User: A lone tyrosine sits among leucines and isoleucines on a mostly helical patch of a LysR family transcriptional regulator from Lactobacillus. That protein, possibly just one domain of it, is the target, and the binder is a nanobody.

Target: MEINKLRTFVDLAKTLSFSETAENLYTSQSTISKQIKGLEKELGQKLFERNNKNVTLSDYGKLILPNAKKIV

Starting nanobody: QVQLQESGGGLVQPGGSLRLSCAASGLPIGEAIASWYRQAPGKERELVATTEPGGFSPQYADSVKGRFTISRDNAKNTVSLQMNSLKPEDTAVYYCNLLNFSRGGLTAYWGQGTQVTVSS

Folding the sequences together gives this model.
């Protein structure tokens, strides 16, 4: 698992905004989305829940966030 | 090398109980997030139960809440799943999973699985 995907996860967990995280990390929203989807596929669980207007951290995402913060 | 070995699966009648065990070697479970997943034929693997390194706030899928209990034994380096009030819908291969966080990132380890069959 690449550390950069975890950095993206931690930032998105803070901003809850793909556009803001893309700005923070100097990249595109599509790159952020790919990194998050790739991480979710490797873990077999969603890290974020999405509806029409909102991005929120899933229960699984809340579980792993403290450990991810420690290593990024 | 890290190895995970599940045991405790089998055939049980509805309403019965089973206790699954996952023995880990090569990695102290006290530093990992430990989970049980299950996969029924033709379905995607789903999270059943998970516990953090301290074991303070275990989480469960809604379909198993109140019936299943995840626990750790750091001295034996094992994670267990007590399954009570079993239903036919619980029939699946159950997998142990450990997530280890280190300087190089996140590593997931998986067991080979143990079959649980709930049938009259």
């Amino acid at each position: 698992m690449e550390i950069n995907k975890l950095r993206t996860f931690v930032d998105l967990a803070k901003t809850l905004s793909f556009s803001e995280t893309a700005e923070n990390l100097y990249t595109s929203q599509s790159t952020i989305s790919k990194q998050i989807k790739g991480l979710e596929k490797e873990l077999g669980q969603k890290l974020f829940e999405r509806n029409n207007k909102n991005v929120t951290l899933s229960d699984y995402g809340k579980l792993i966030l403290p450990n991810a913060k420690k290593i990024v | 090398q890290v190895q995970l070995q599940e045991s405790g699966g089998g055939l049980v009648q509805p309403g019965g109980s089973l206790r699954l065990s996952c023995a880990a070697s090569g990695l102290p479970i006290g530093e990992a997030i430990a989970s049980w997943y299950r996969q029924a034929p033709g379905k995607e693997r789903e999270l059943v139960a998970t516990t953090e390194p301290g074991g303070f706030s275990p989480q469960y899928a809604d379909s198993v809440k109140g019936r299943f209990t995840i626990s750790r034994d750091n001295a034996k380096n094992t994670v267990s799943l007590q399954m009570n009030s079993l239903k036919p819908e619980d029939t699946a291969v159950y997998y142990c999973n450990l997530l280890n966080f280190s300087r190089g990132g996140l590593t997931a380890y998986w067991g080979q699985g143990t079959q649980v069959t709930v049938s009259s």

Where do they meet?

Reply: All structures and binding effects here are predictions, not laboratory measurements. Numbering runs sequentially along each chain, without an antibody scheme. The nanobody's I33 and T50 rest on target L63, its Y37 and L47 on target Q45, and its CDR3 against the target's N-terminus and helices. Each round mutates the parent sequence, the best nanobody so far.

User: True or false: E52→I/L99→M weakens binding.

Reply: True, predicted binding weakens. In the parent, CDR2's E52 grazes target L63 and CDR3's L99 lies against target L43. Methionine is more flexible than leucine and may fit less snugly, but the variant has no reliable pose, and either mutation could be responsible.

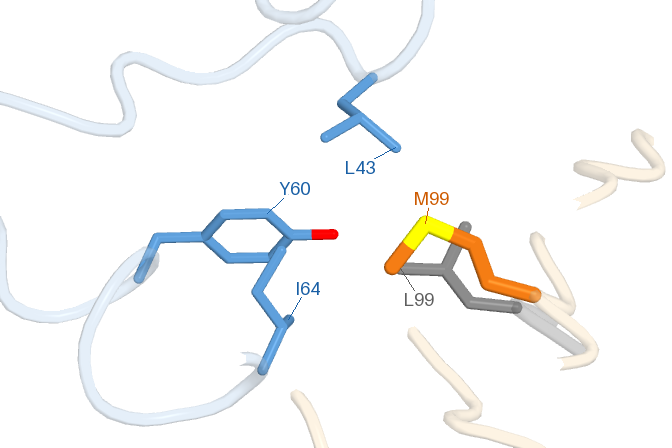
L99→M near target L43, Y60 and I64, with the old side chain gray, the new orange and target residues blue. Only one of the repeated predictions is pictured each time, with dashes for its possible hydrogen bonds; the text goes by what most predictions agree on, which may be fewer bonds.

User: If L99→G/L106→E were the only difference, would binding stay the same?

Reply: No, it is predicted to decrease, and the pose is uncertain. Both leucines cover target L43, and L106 also reaches target M1 and L6. Removing one side chain and charging the other probably suits this greasy surface poorly.

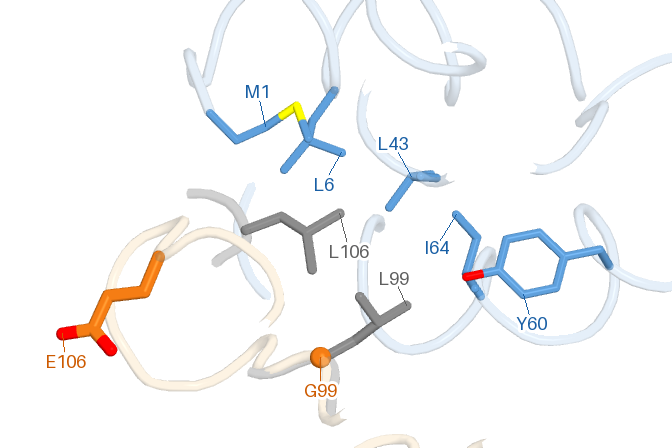
L99→G/L106→E, overlaid on the parent's pose, near target M1, L6 and L43.

User: With I33→Y/E52→S, would binding suffer?

Reply: No, it is expected to hold steady. In CDR1, Y33 keeps isoleucine's contacts with target L63 and I64, reaches N67 and hydrogen-bonds to L63's backbone. The nanobody's S52 only brushes target L63, as glutamate does. The added contacts bring no clear gain, so the parent stays.

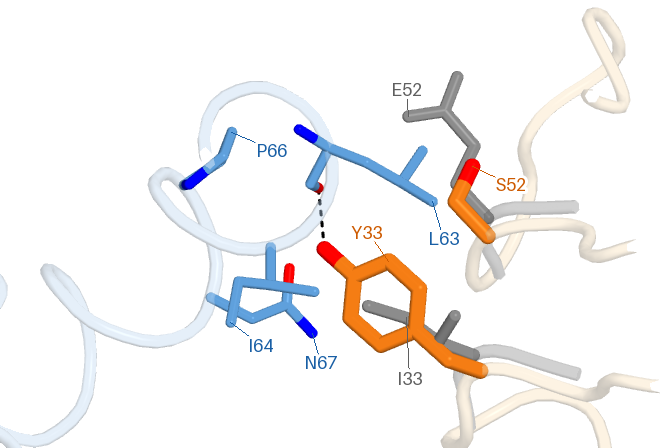
I33→Y/E52→S beside target L63, I64 and N67.

User: True or false: Q59→H/F101→V weakens binding.

Reply: True, modelled binding is weaker, with no dependable pose. The nanobody's Q59 only skims target D59 and L63, whereas its F101 nestles among target I64, N67, A68 and I71. Valine plausibly cannot fill the ring's space, though histidine may contribute.

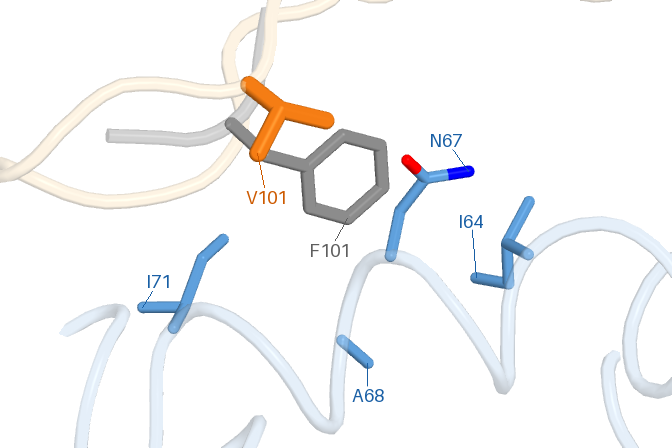
F101→V among target I64, N67, A68 and I71.

User: Would F101→Y/L106→K leave binding unchanged?

Reply: No, predicted binding falls and the placement is unclear. A hydroxyl on the ring and a charge replacing leucine both bring polarity to largely nonpolar contacts, where shedding water is likely costly.

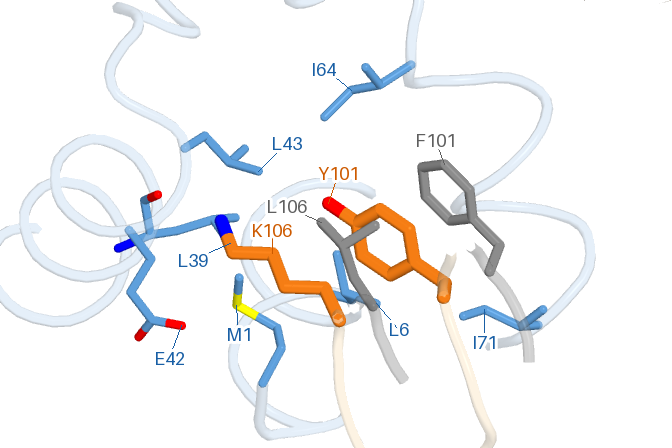
F101→Y/L106→K, overlaid on the parent's pose, near target M1, L6, L43 and I71.

User: Would binding suffer with T50→V/G104→S?

Reply: No, predicted binding improves greatly, and this becomes the parent. Valine swaps threonine's hydroxyl for a methyl, and CDR2's V50 contacts target Y60 as well as L63. In CDR3, S104 grazes target M1 and I3, as glycine does. The nanobody's L47 also gains target Y60, its I33 reaches target N67, and its E31 backbone hydrogen-bonds to that asparagine, although F101 loses target I64. Better nonpolar packing is a plausible cause, but neither mutation is tested alone.

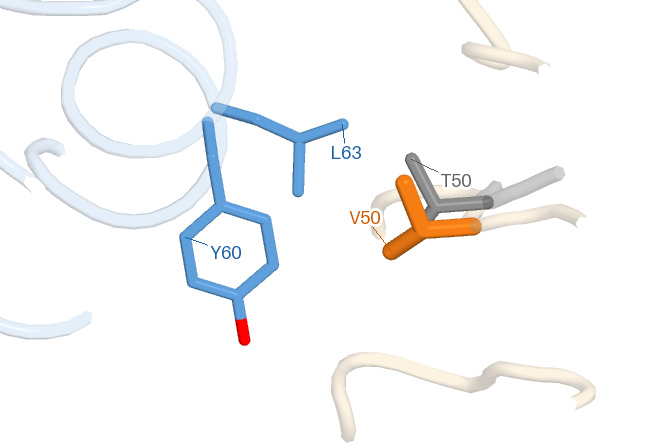
T50→V beside target Y60 and L63.

User: True or false: P53→K/S102→R weakens binding.

Reply: True, computed binding drops. In CDR2, K53 keeps proline's contact with target N67 and adds a hydrogen bond, while CDR3's R102 hardly meets target I71. However, the nanobody's E31 and I33 lose target N67, and its F101 loses target L6. Proline's rigidity may help hold that arrangement.

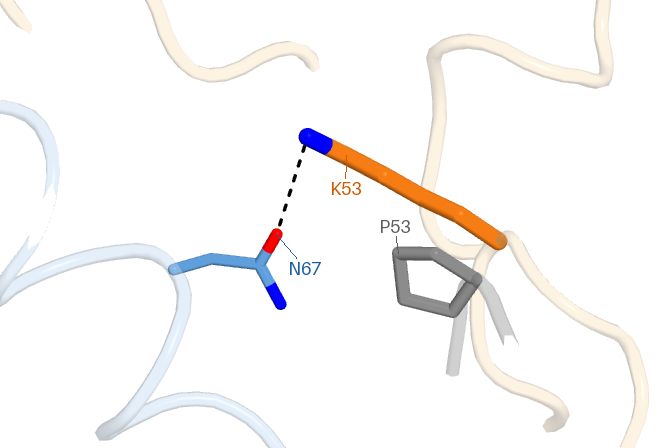
P53→K beside target N67.

User: Would binding stay the same with F101→Y/S102→G?

Reply: No, it is predicted to fall sharply, with no trustworthy pose. F101 sits among target L6, N67, A68 and I71, while S102 is peripheral. Tyrosine appears in a second weakened variant, suggesting its hydroxyl fits badly, though glycine could also loosen the loop.

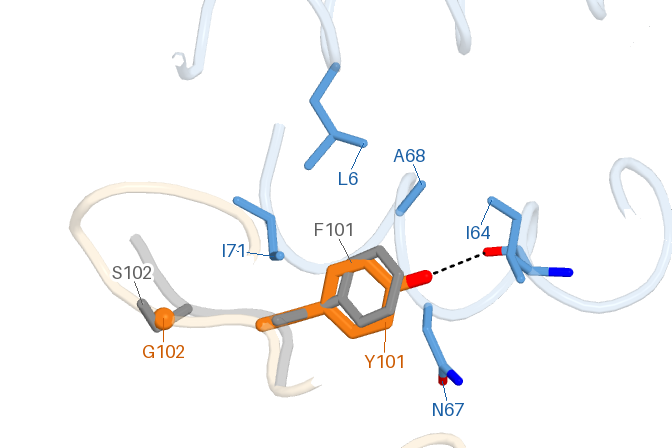
F101→Y/S102→G near target L6, N67, A68 and I71.

User: Would E52→S/A108→I hurt binding?

Reply: No, modelled binding improves, and both mutations are carried forward. CDR3's A108 has no lasting contact, but the longer isoleucine reaches target E42 and L43, probably extending the hydrophobic cover. The nanobody's S52 keeps glutamate's contact with target L63, its F56 gains target P66, and its F101 regains target I64. The credit cannot be divided.

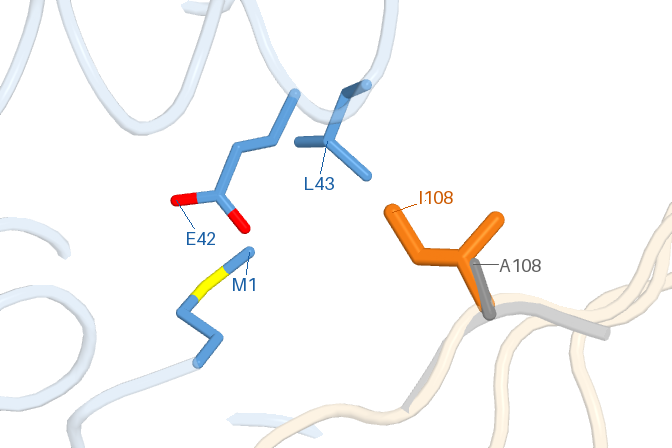
A108→I beside target M1, E42 and L43.

User: True or false: S102→T/L106→I weakens binding.

Reply: False; predicted binding barely shifts, so the parent remains. T102, like serine, just skims target I71. I106 retains target M1 and L6 but loses leucine's L43 contact and backbone hydrogen bond with M1, and the nanobody's I108 loses target E42 and L43. The contacts do not explain why this costs so little.

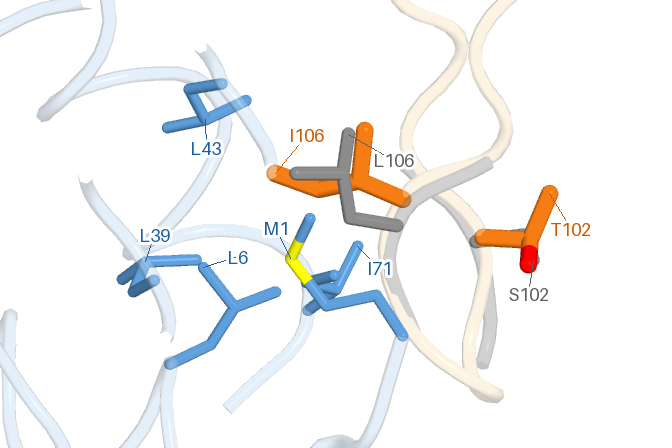
S102→T/L106→I near target M1, L6, L43 and I71.

User: With F101→G/I108→L, would binding remain the same?

Reply: No, a large decrease is predicted, and the pose is unresolved. Glycine removes the ring that bridges target L6 and the helix carrying I64 to I71. That seems more disruptive than leucine replacing isoleucine near target E42 and L43, although the two are not separated.

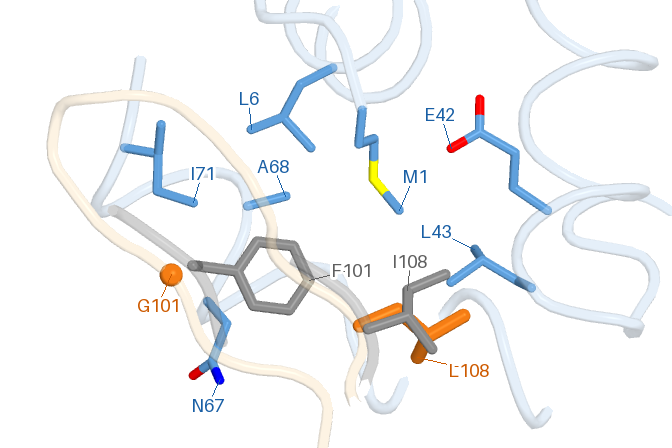
F101→G/I108→L near target L6, E42, L43 and I71.

User: Would binding suffer with F56→E/S102→F?

Reply: No, it is expected to hold, and the parent is kept. In CDR2, E56 gives up phenylalanine's contact with target P66. The nanobody's F102 still only brushes target I71, and its L106 loses target L6. Both mutated positions appear to lie at a tolerant rim.

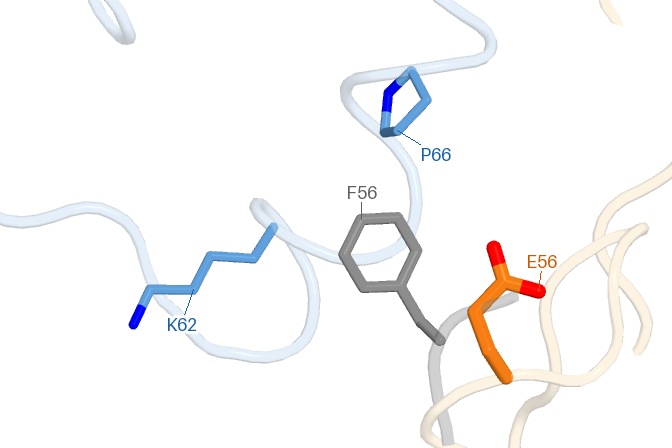
F56→E near target K62 and P66.

User: True or false: A32→Y/G105→F weakens binding.

Reply: True, predicted binding is far weaker, with no settled pose. CDR1's A32 lies just beside target N67, and CDR3's G105 beside target M1, L6 and I71. Either new ring might crowd the interface.

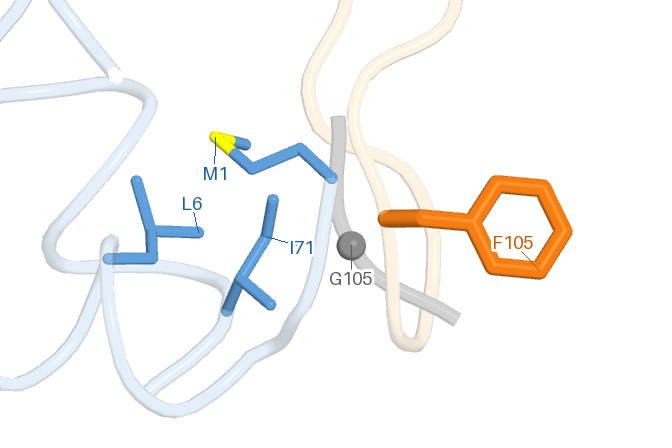
G105→F near target M1, L6 and I71.

User: Would S52→Y/G105→M leave binding unchanged?

Reply: No, computed binding drops steeply and the pose is doubtful. Methionine, though flexible, may lack room at position 105, or the loop may need glycine's backbone freedom. Tyrosine could also crowd target L63, which S52 touches.

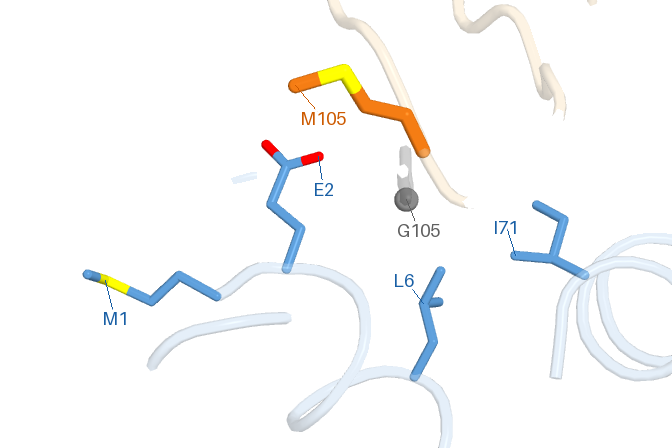
G105→M near target M1, L6 and I71.

User: Would S52→F/G105→F hurt binding?

Reply: Yes, severely in the prediction, again without a reliable pose. Every replacement of G105 accompanies a large loss, which points to that glycine, but each comes with a second bulky mutation, here beside target L63.

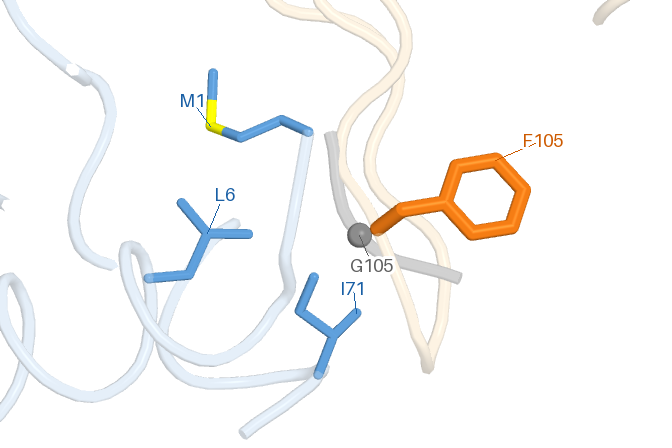
G105→F, overlaid on the parent's pose, near target M1, L6 and I71.

User: True or false: Q59→N/R103→G weakens binding.

Reply: False; modelled binding hardly moves, and the parent stands. The nanobody's Q59 now rests on target D59 and L63 and hydrogen-bonds to D59's backbone, while the shorter asparagine only grazes them. CDR3's position 103 skims target I3 and I71 either way. Neither the bond nor the arginine seems essential.

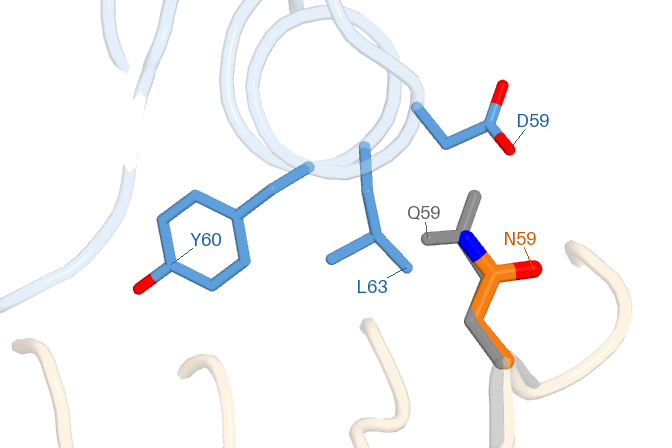
Q59→N beside target D59, Y60 and L63.

User: If T51→Q/P58→T were the only difference, would binding stay the same?

Reply: No, it is predicted to increase, making this the parent. Q51 remains marginal to target L63, and T58 only just reaches it. The nanobody's S57 now rests on that leucine, while its F56 leaves target P66. These contacts explain little; CDR2 may settle differently without the proline.

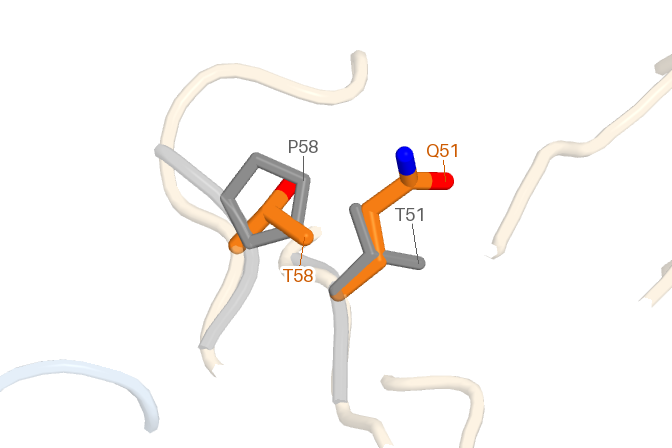
T51→Q/P58→T, with no target residue close enough to be drawn.

User: Would binding suffer with I33→Y/V50→T?

Reply: Yes, predicted binding suffers. Y33 keeps isoleucine's contacts and hydrogen-bonds to target N67 and the L63 backbone, but T50 loses target Y60. The nanobody's E31 and P53 also lose target N67, and its S52 loses target L63. Since Y33 is tolerated in an earlier pairing, losing valine is the likelier cause, though unproven.

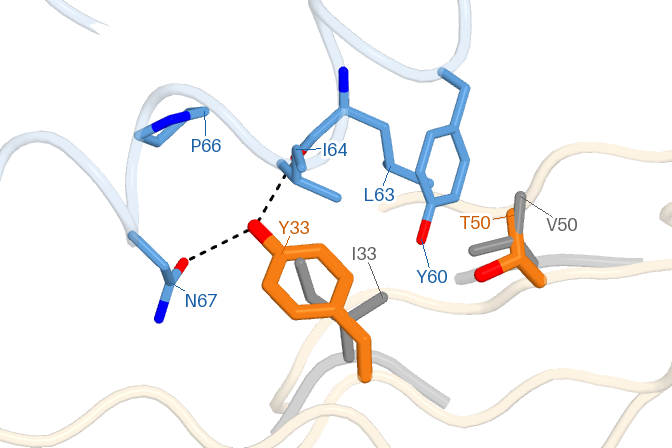
I33→Y/V50→T near target Y60, L63 and N67.

User: Which design is best overall?

Reply: The one carrying T50→V/T51→Q/E52→S/P58→T/G104→S/A108→I. It has a confidently modelled interface and is predicted to bind far better than the start.

Final nanobody: QVQLQESGGGLVQPGGSLRLSCAASGLPIGEAIASWYRQAPGKERELVAVQSPGGFSTQYADSVKGRFTISRDNAKNTVSLQMNSLKPEDTAVYYCNLLNFSRSGLTIYWGQGTQVTVSS

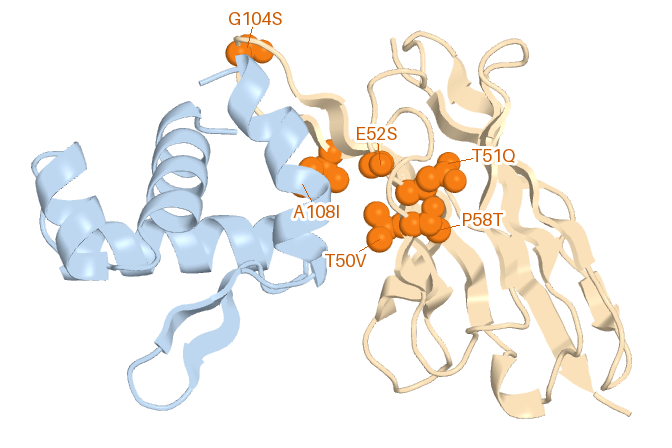
The final complex, with the target pale blue, the nanobody pale orange and the mutated side chains as orange spheres.

User: What does this target want from a binder?

Reply: The predictions favor nonpolar coverage, though paired mutations make each preference an inference. In CDR3, that means phenylalanine at 101 between target L6 and the I64 to I71 helix, and aliphatic side chains at 99, 106 and 108 around target L43 and M1. It also means valine at 50 against target Y60 and L63, with I33 and P53 meeting target N67 and serine suiting 52. Nanobody positions 56, 102 and 103 look more forgiving.

The predictions disfavor shrinking or hydroxylating F101, charging 106, replacing L99, and adding bulk at 105, at least alongside rings at 32 or 52. Extra hydrogen bonds bring no predicted gain in the variants that add them at 33 or 53, so preserving the hydrophobic fit comes first.